# Variants of a two-helix minibinder against a DUF2019 domain-containing protein

## Target site and starting design

A phenylalanine on a target helix is the most distinctive feature of this site: a large aromatic side chain that three residues of the starting binder contact at once. The target is a DUF2019 domain-containing protein from Alphaproteobacteria, and the binder is an 81-residue minibinder. All structures and all gains, losses and ties below are computed estimates, not measurements.

Target sequence: MTEGPSERQIAESLCLIFSALEQLHGAGLRDGRASRVRREAVHFLWELREGAKLSEDRPHSVAAWACRMDGAKALLRYEHSVPVAVFMPVLRAAAGNPDAMLEALKRYVRPVIVTEDEAHRLAREGLNHSLPPGIEADDWAARYRAIGVSLRDGGKRA

Starting binder sequence: MSKKEAKKELAKTLAEILEQMPIDAKFFAKKKGFSLKDFEKEFKKLLKAIEDFLDDGDDDEDYKEFYKPFFEVWKKFIKKI

Backbone model:
């Protein structure tokens, strides 16, 4: 047995959690609070496997890496390169199929560390919850290109 | 099924899913910069989200019994510190 959960075990567990939440949706449970459970489950089970929220091993923008090297960690922001509002419907649609869930997690759930200023720039440009018009949902770098944010090593993980 | 019964069934299901995961804080703590305290903080965020989802603002004493399995999962996850 490998130490810790495999990627597939994580996807299977998220399928079970998402399916359970969908089945109870018709019982009158409030969807907004269920959305918070989905988000925390994806974060805890999938995103943390890569390390702490602000781990140096996560992809960084060029400016964010410079801030980290200068010791200005307070200026760093944990960011979903594909906004949660964009990827969560994809994950919900995949709840019945662990292979589809795993593929969606790998393709769309891609945290990046940016600066506070870069996050504010995304919000000012109307991109904090959406992708630029005409962009494929899995073009995870599209928002950064649209506002001129450069990714360190092309957005590769350390 | 009533809302209360649905919430109880969901709580049990979620606890069982989490309990079966081969997860513990030691596995995550070997990541650079990811302490046991960070793991506890993140797991508590998940539990809070579930608690808020299941709690309609009623001060029903039975509601706390629905969460007991989650506390056992929590103890399992951090017991090896």
């Amino acid at each position: 047995m490998t130490e810790g959960p495999s990627e597939r075990q994580i996807a299977e567990s998220l399928c079970l959690i998402f399916s359970a939440l969908e089945q109870l949706h018709g019982a009158g449970l409030r969807d907004g609070r269920a959305s918070r459970v989905r988000r925390e489950a994806v974060h805890f089970l999938w995103e943390l496997r890569e390390g702490a929220k602000l781990s140096e091993d996560r992809p960084h923008s060029v400016a964010a890496w410079a801030c980290r090297m200068d010791g200005a960690k307070a200026l760093l922001r944990y960011e979903h390169s594909v906004p949660v509002a964009v990827f969560m419907p994809v994950l919900r649609a995949a709840a019945g199929n662990p292979d589809a869930m795993l593929e969606a997690l790998k393709r769309y759930v891609r945290p990046v560390i940016v600066t506070e200023d870069e996050a504010h720039r995304l919000a000012r440009e109307g991109l904090n919850h959406s992708l630029p018009p005409g962009i494929e949902a899995d073009d995870w770098a599209a928002r950064y290109r649209a506002i001129g944010v450069s990714l360190r090593d092309g957005g590769k993980r350390a | 099924m009533s809302k209360k019964e649905a919430k109880k069934e969901l709580a049990k299901t979620l606890a069982e899913i989490l309990e079966q995961m081969p997860i513990d804080a030691k596995f995550f703590a070997k990541k650079k910069g990811f302490s046991l305290k960070d793991f506890e903080k993140e797991f508590k965020k998940l539990l809070k989200a579930i608690e808020d989802f299941l709690d309609d603002g009623d001060d029903d004493e039975d509601y706390k019994e629905f969460y007991k399995p989650f506390f056992e999962v929590w103890k399992k996850f951090i017991k090896k510190i």

The phenylalanine is the target's F44, met by the binder's F39, F43 and L46 on helix 2. Further along that helix, binder F53 lies among the target's L21, L29, R33, A34 and V37. Binder helix 1 places L10 on the target's L24 and F27 on its E3, G4 and P5. In the loop between the helices, binder K31 reaches R49 and F34 covers L48, G51 and A52.

## L10->F, F39->Y and F53->Y

With L10->F, F39->Y and F53->Y, predicted binding improves, and this variant becomes the parent. On helix 1, L10 meets only the target's L24, whereas F10 also reaches A20 and L21. On helix 2, Y39 keeps F44 and adds L48, while Y53 adds L24, D31 and a side-chain hydrogen bond to the backbone of L29. Larger aromatic side chains probably cover more of this largely nonpolar surface, but the three replacements are not separated.

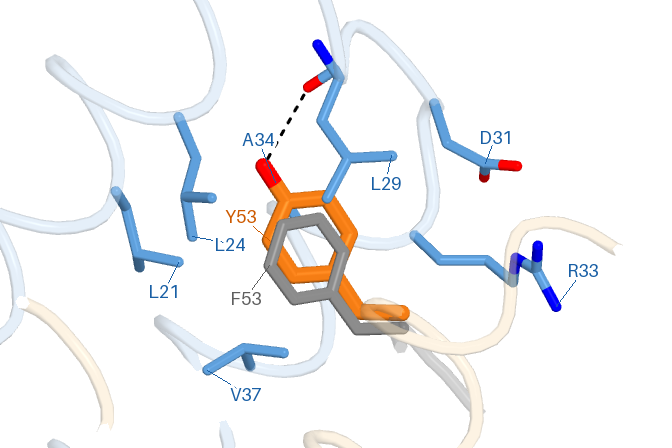
Close-up of F53->Y, with the old side chain in gray, the new one in orange and target residues including L29, R33 and V37 in blue. Dashes in these pictures mark polar contacts in a single prediction; the description keeps to bonds found in a majority of the models.

## E42->K and K45->P

Owing to E42->K and K45->P, the complex is predicted to weaken greatly, and the parent is retained. Both residues are on binder helix 2. In the parent, E42 contacts the target's H43 and L48 despite lying near the like-charged E40, and K45 lies near K53. The variant has no reliable predicted pose, so its new contacts cannot be read. Proline commonly disrupts helices, which may be the cause.

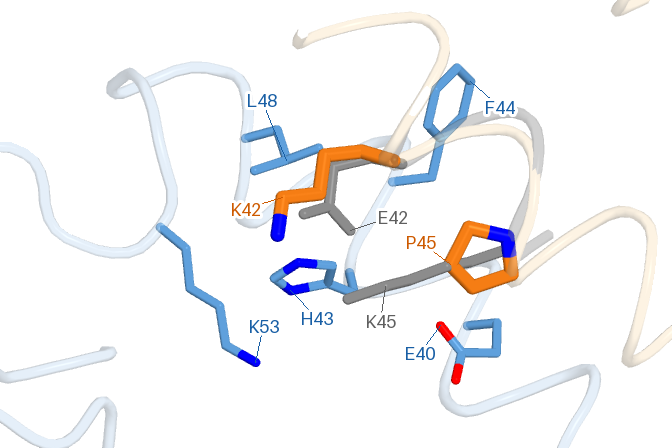
Close-up of E42->K and K45->P, with target residues E40, H43, F44, L48 and K53.

## K30->H, D52->Y and Y53->H

After K30->H, D52->Y and Y53->H, the binder is predicted to bind about as before, and the parent stays in place. Residue 30, on helix 1, has no steady target contact in either form. On helix 2, Y52 keeps the backbone hydrogen bond to the target's R33 and adds side-chain contact with it. H53 keeps L29, R33, A34 and V37 but loses L21, L24, D31 and the hydrogen bond to L29. The gain at R33 may offset the smaller footprint of H53.

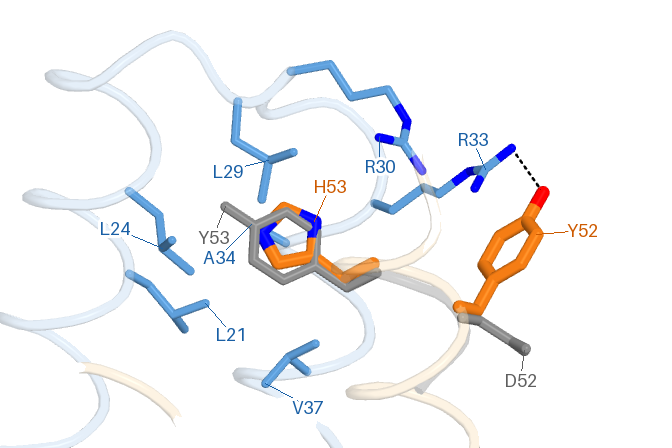
Close-up of Y53->H and D52->Y, with target residues including L29, R33, A34 and V37.

## E42->M, L46->M and D52->V

Introduced into the binder, E42->M, L46->M and D52->V give a predicted affinity that is severely compromised, so the parent is kept. On helix 2, M42 exchanges a hydrogen bond to the target's H43 for packing on F44. M46 keeps E40 and F44 but loses A41, and V52 retains its backbone hydrogen bond to R33. Losing a charged partner for H43 may contribute, though the modest contact changes do not fully explain so large a drop.

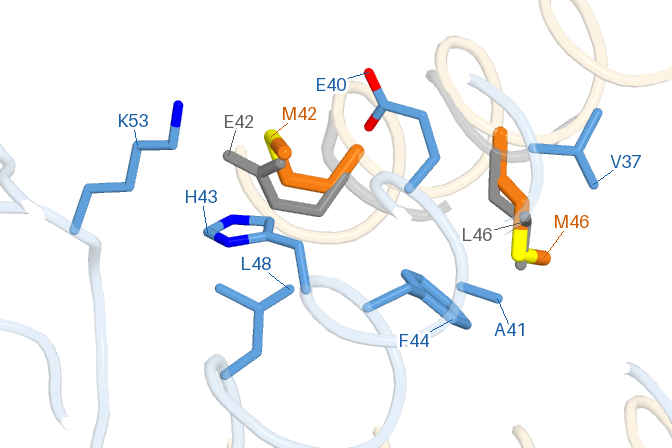
Close-up of E42->M and L46->M, with target residues including E40, A41, H43 and F44.

## D24->W and A49->D

With D24->W and A49->D, predicted binding weakens greatly, and the parent is unchanged. D24 lies against the target's P5 from helix 1; A49, on helix 2, fits against R36, V37 and E40. No dependable pose is predicted for the variant. One likely problem is the new negative charge of D49, placed where a small nonpolar residue had met V37 and E40.

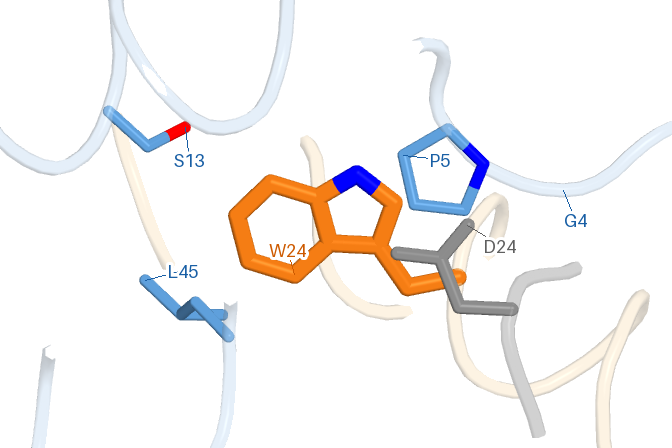
Close-up of D24->W, with target residues G4, P5, S13 and L45.

## K3->R and Y53->M

Owing to K3->R and Y53->M, the complex is predicted to strengthen, and this variant becomes the new parent. Residue 3, on helix 1, makes only slight contact in both forms, moving from the target's L24 and A27 to A27, G28 and L29. On helix 2, M53 gives up L29, D31 and the hydrogen bond, yet keeps L21, L24, R33, A34 and V37. A flexible nonpolar side chain probably suits this mainly nonpolar patch, although K3->R may share the credit.

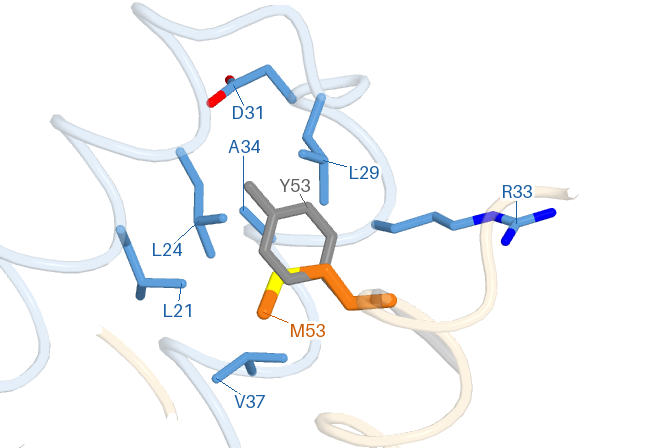
Close-up of Y53->M, with target residues including L21, L24, R33, A34 and V37.

## K31->L and E42->R

After K31->L and E42->R, the binder is predicted to bind more loosely, and the parent is retained. In the loop, K31 packs on the target's R49 and hydrogen-bonds to its backbone; L31 only grazes L48 and R49. On helix 2, R42 gains a salt bridge with E40 and a hydrogen bond to H43, but loses F44 and comes near the like-charged K53. The lost hydrogen bond at residue 31 may outweigh the new polar contacts.

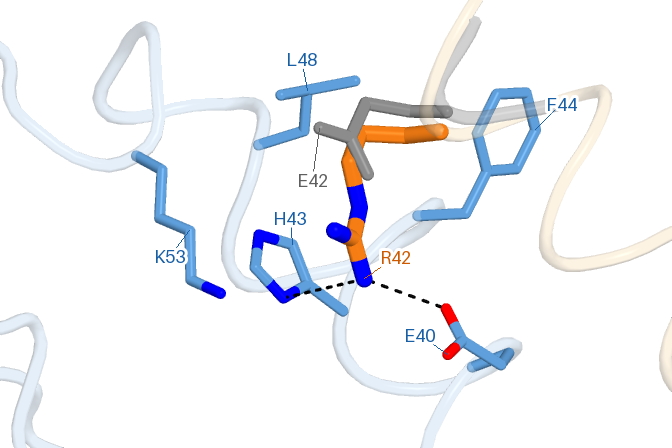
Close-up of E42->R, with target residues E40, H43, F44, L48 and K53.

## K45->R and K48->N

Introduced into the binder, K45->R and K48->N give a predicted affinity that is compromised, and the parent stays. Both are on helix 2. R45 forms a salt bridge with the target's E40 while remaining near K53. K48 has no steady contact, and N48 touches R36 only lightly. These contacts do not explain the loss.

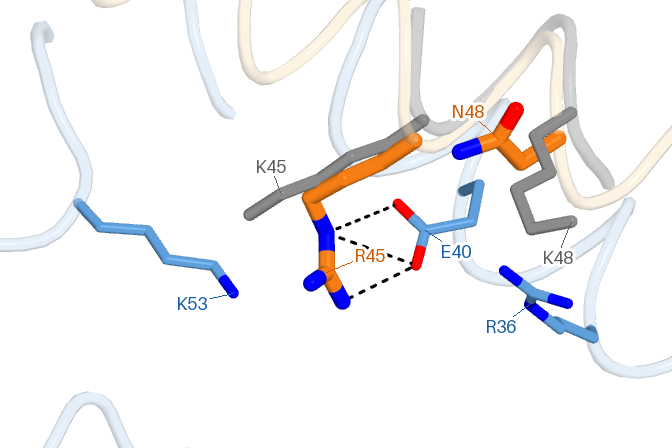
Close-up of K45->R and K48->N, with target residues R36, E40 and K53.

## K26->V and K31->L

With K26->V and K31->L, predicted binding weakens, and the parent is kept. Residue 26, on helix 1, has no steady target contact before or after. In the loop, L31 replaces K31's hydrogen bond and packing at the target's R49 with faint contact to L48, R49 and G51. The neighboring binder K32 also loses its salt bridge with E56. Loss of polar anchoring in this loop is a plausible reason.

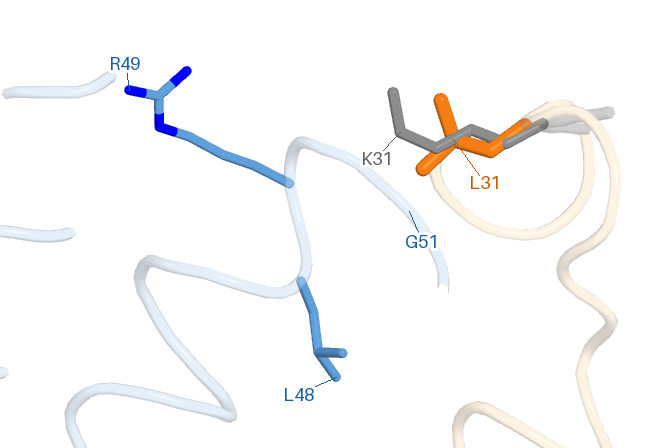
Close-up of K31->L, with target residues L48, R49 and G51.

## D24->Q and K45->R

Owing to D24->Q and K45->R, the complex is predicted to stay about as strong as before, so the parent is not replaced. On helix 1, Q24 keeps the target's P5 and adds a side-chain hydrogen bond to the backbone of F44. On helix 2, R45 again pairs with E40 near K53. Water competes for such polar groups, which may be why the added contacts bring no clear gain.

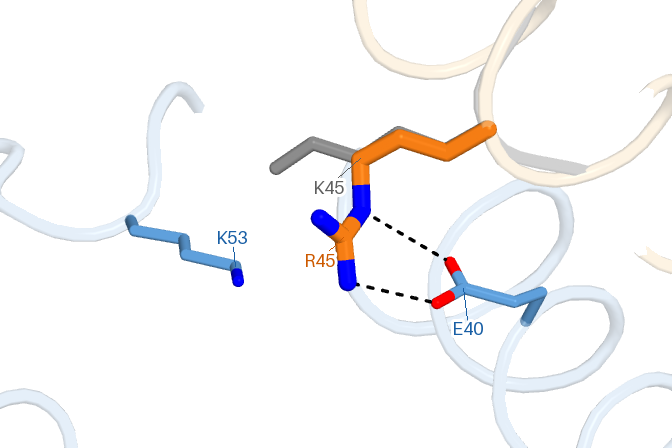
Close-up of K45->R, with target residues E40 and K53.

## K7->L and M53->I

After K7->L and M53->I, the binder is predicted to bind far more loosely, and the parent remains. On helix 1, L7 packs on the target's L24, where K7 only brushes L24 and L29. On helix 2, I53 gains L29 but loses L21 and A34. Binder M21 and L54 also lose F44 and L24, respectively. Isoleucine is less flexible than methionine and may fit this patch poorly, though K7->L could contribute.

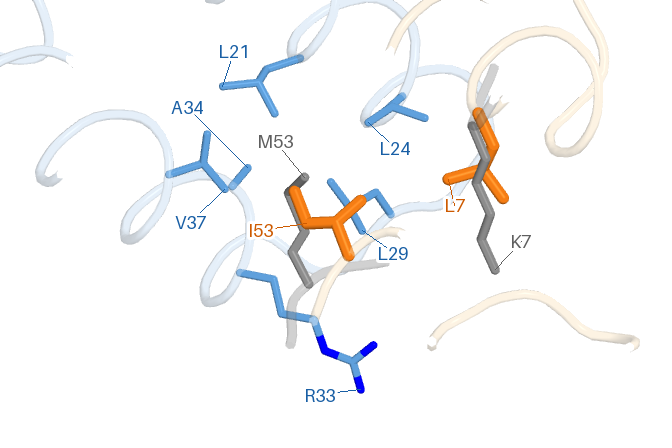
Close-up of M53->I and K7->L, with target residues including L21, L24, L29, R33 and A34.

## D24->Q and F34->V

Introduced into the binder, D24->Q and F34->V give a predicted affinity that is about conserved, and the parent is retained. Q24 still packs on the target's P5, this time without the hydrogen bond to F44. In the loop, V34 keeps L48 and G51 but loses A52. The smaller side chain remains nonpolar, which may be enough here, even with binder K32's salt bridge to E56 gone.

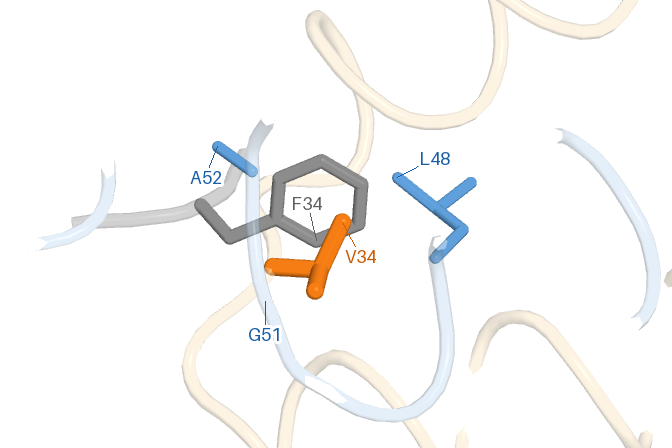
Close-up of F34->V, with target residues L48, G51 and A52.

## K7->F and Y39->L

With K7->F and Y39->L, predicted binding weakens greatly, and the parent is unchanged. On helix 1, F7 packs on the target's L24 and L29. On helix 2, L39 still packs on F44, but without an aromatic ring. Losing that ring beside F44 may be costly; the crowding of F7 near L24, where binder L54 loses its contact, is not ruled out.

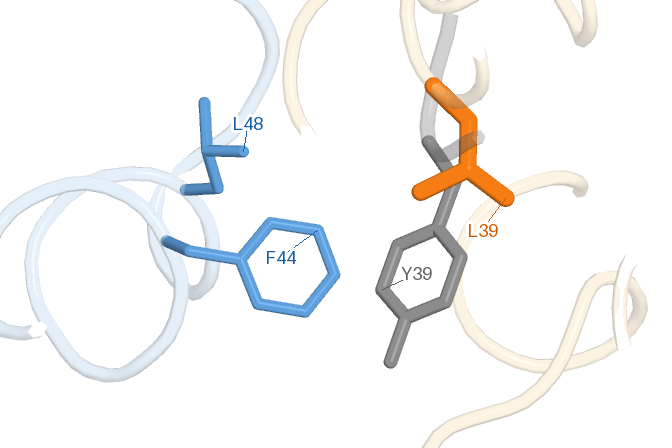
Close-up of Y39->L, with target residues F44 and L48.

## I17->L and F27->L

Owing to I17->L and F27->L, the complex is predicted to weaken, and the parent stays in place. Both residues are on helix 1. L17 keeps the target's S13 and I17 and adds L16, whereas L27 keeps E3 but loses G4. Nearby, binder D24 loses P5 and M21 moves from F44 to L45. The smaller side chain at 27 probably covers less of the target's first residues.

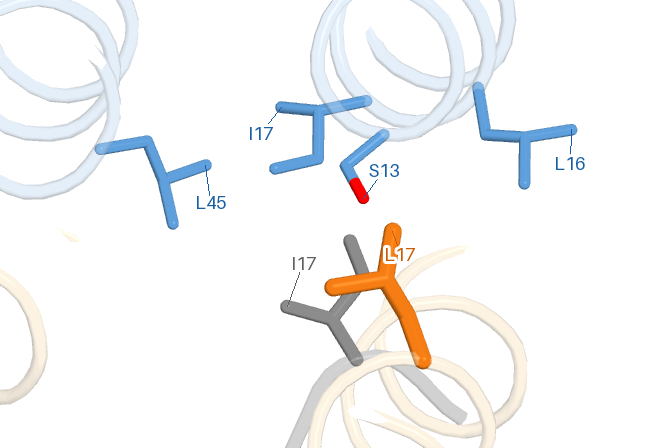
Close-up of I17->L, with target residues S13, L16, I17 and L45.

## A6->I and F34->M

After A6->I and F34->M, the binder is predicted to bind far more loosely, and the parent is kept. I6, on helix 1, still packs on the target's L24, and M34, in the loop, keeps L48, G51 and A52. The changes lie elsewhere: binder K31 loses its hydrogen bond to R49, M21 loses F44 and T13 loses L16. The extra bulk of I6 may disturb the helix packing, but the direct contacts do not show it.

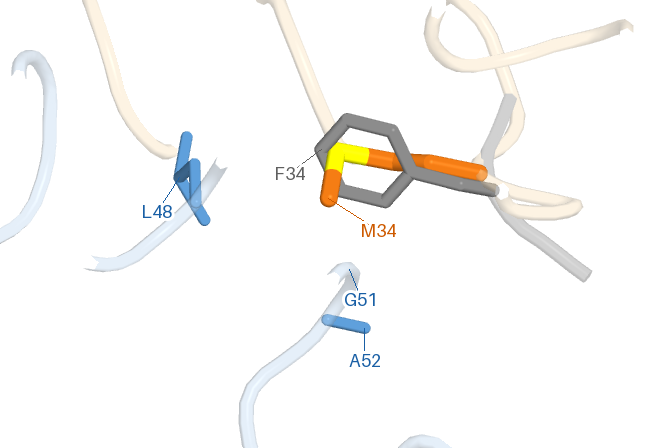
Close-up of F34->M, with target residues L48, G51 and A52.

## F10->L, F28->L and K31->L

Introduced into the binder, F10->L, F28->L and K31->L give a predicted affinity that is severely compromised, so the parent remains. On helix 1, L10 still meets the target's A20, L21 and L24, but L28 loses steady contact with L48 and R49. In the loop, L31 packs on G51 and gives up the hydrogen bond to R49. Two smaller side chains and a lost polar anchor plausibly add up, without showing which matters most.

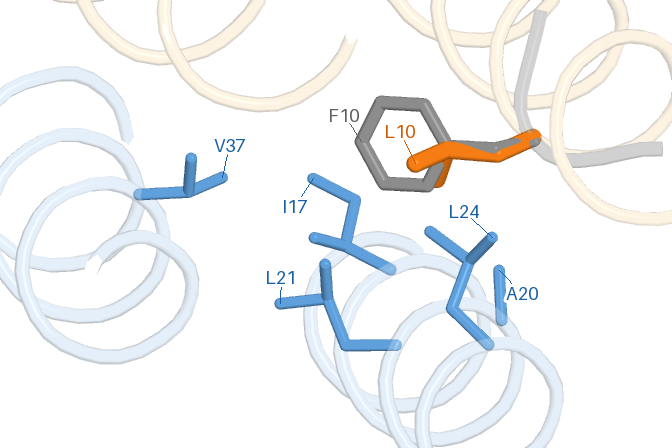
Close-up of F10->L, with target residues including A20, L21 and L24.

## F10->I and D56->E

With F10->I and D56->E, predicted binding weakens greatly, and the parent is retained. I10, on helix 1, touches the same target residues as F10: A20, L21 and L24. In the loop after helix 2, residue 56 moves from L29 to R33, and binder L54 loses L24. Isoleucine is smaller and lacks a ring, so it may fill this patch less well, though D56->E could also contribute.

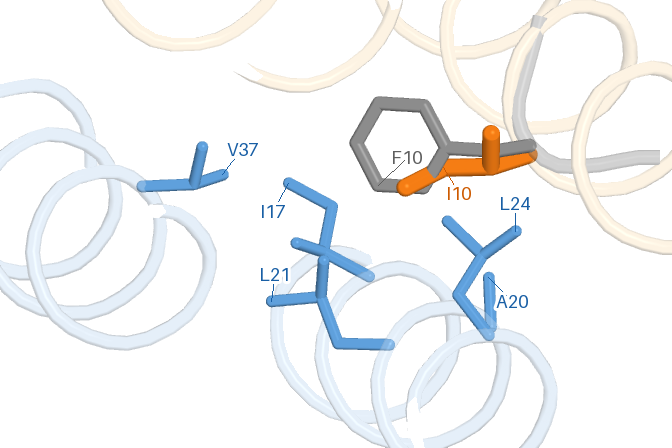
Close-up of F10->I, with target residues including A20, L21 and L24.

## F28->M and I50->F

Owing to F28->M and I50->F, the complex is predicted to weaken, and the parent is not replaced. On helix 1, M28 only skims the target's L48 and R49, which F28 packs against. On helix 2, F50 keeps V37. The whole pose shifts, and binder A6 and M21 lose L24 and F44, respectively. The larger side chain at 50 may force that shift.

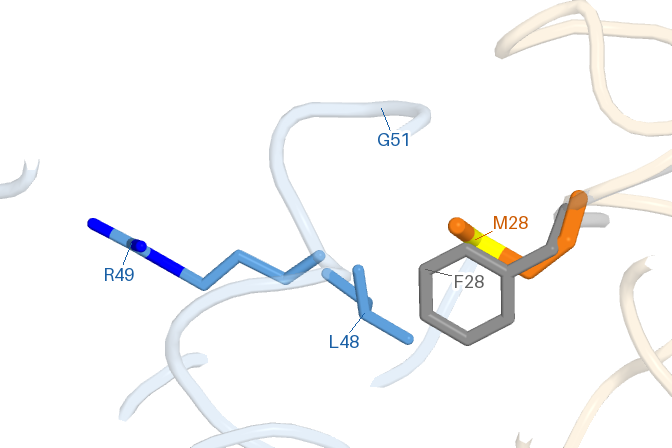
Close-up of F28->M, with target residues L48, R49 and G51.

## Final design

The best design is the parent carrying K3->R, L10->F, F39->Y and F53->M relative to the start. It is predicted to bind far better than the starting design.

Final binder sequence: MSRKEAKKEFAKTLAEILEQMPIDAKFFAKKKGFSLKDYEKEFKKLLKAIEDMLDDGDDDEDYKEFYKPFFEVWKKFIKKI

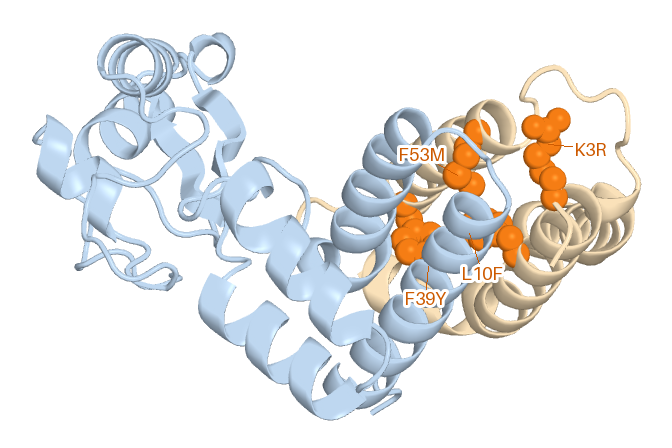
The whole final complex, with the target in pale blue, the binder in pale orange and the side chains that differ from the start as orange spheres.

## What this target wants from a binder

The predictions favor a mostly nonpolar interface with a few polar anchors. Most replacements are tested together, so these lessons remain provisional.

On helix 1, position 10 favors phenylalanine against the target's A20, L21 and L24; both variants that shorten it to leucine or isoleucine are predicted to fare far worse. F28, against L48 and R49, also appears worth keeping, as does F27 near E3 and G4. Position 24 accepts aspartate or glutamine beside P5, while the variant with tryptophan is predicted to be far weaker. Added nonpolar bulk at positions 6 and 7 appears only in variants with far worse predictions.

On helix 2, position 39 favors an aromatic side chain at F44. Position 53 favors flexible, nonpolar methionine among L21, L24, R33, A34 and V37; tyrosine also serves, but isoleucine is a poor prospect. A49 is best left small and uncharged beside V37. E42 is best kept, since lysine, methionine and arginine all occur in variants predicted to be weaker. Position 45 tolerates arginine in one pairing, but proline is best avoided.

In the loop, K31 favors a side chain that can hydrogen-bond to the backbone of R49, and all three variants with leucine there are predicted to be weaker. Position 34 needs a nonpolar side chain against L48 and G51; valine appears sufficient, while methionine remains uncertain because it is tested only alongside A6->I.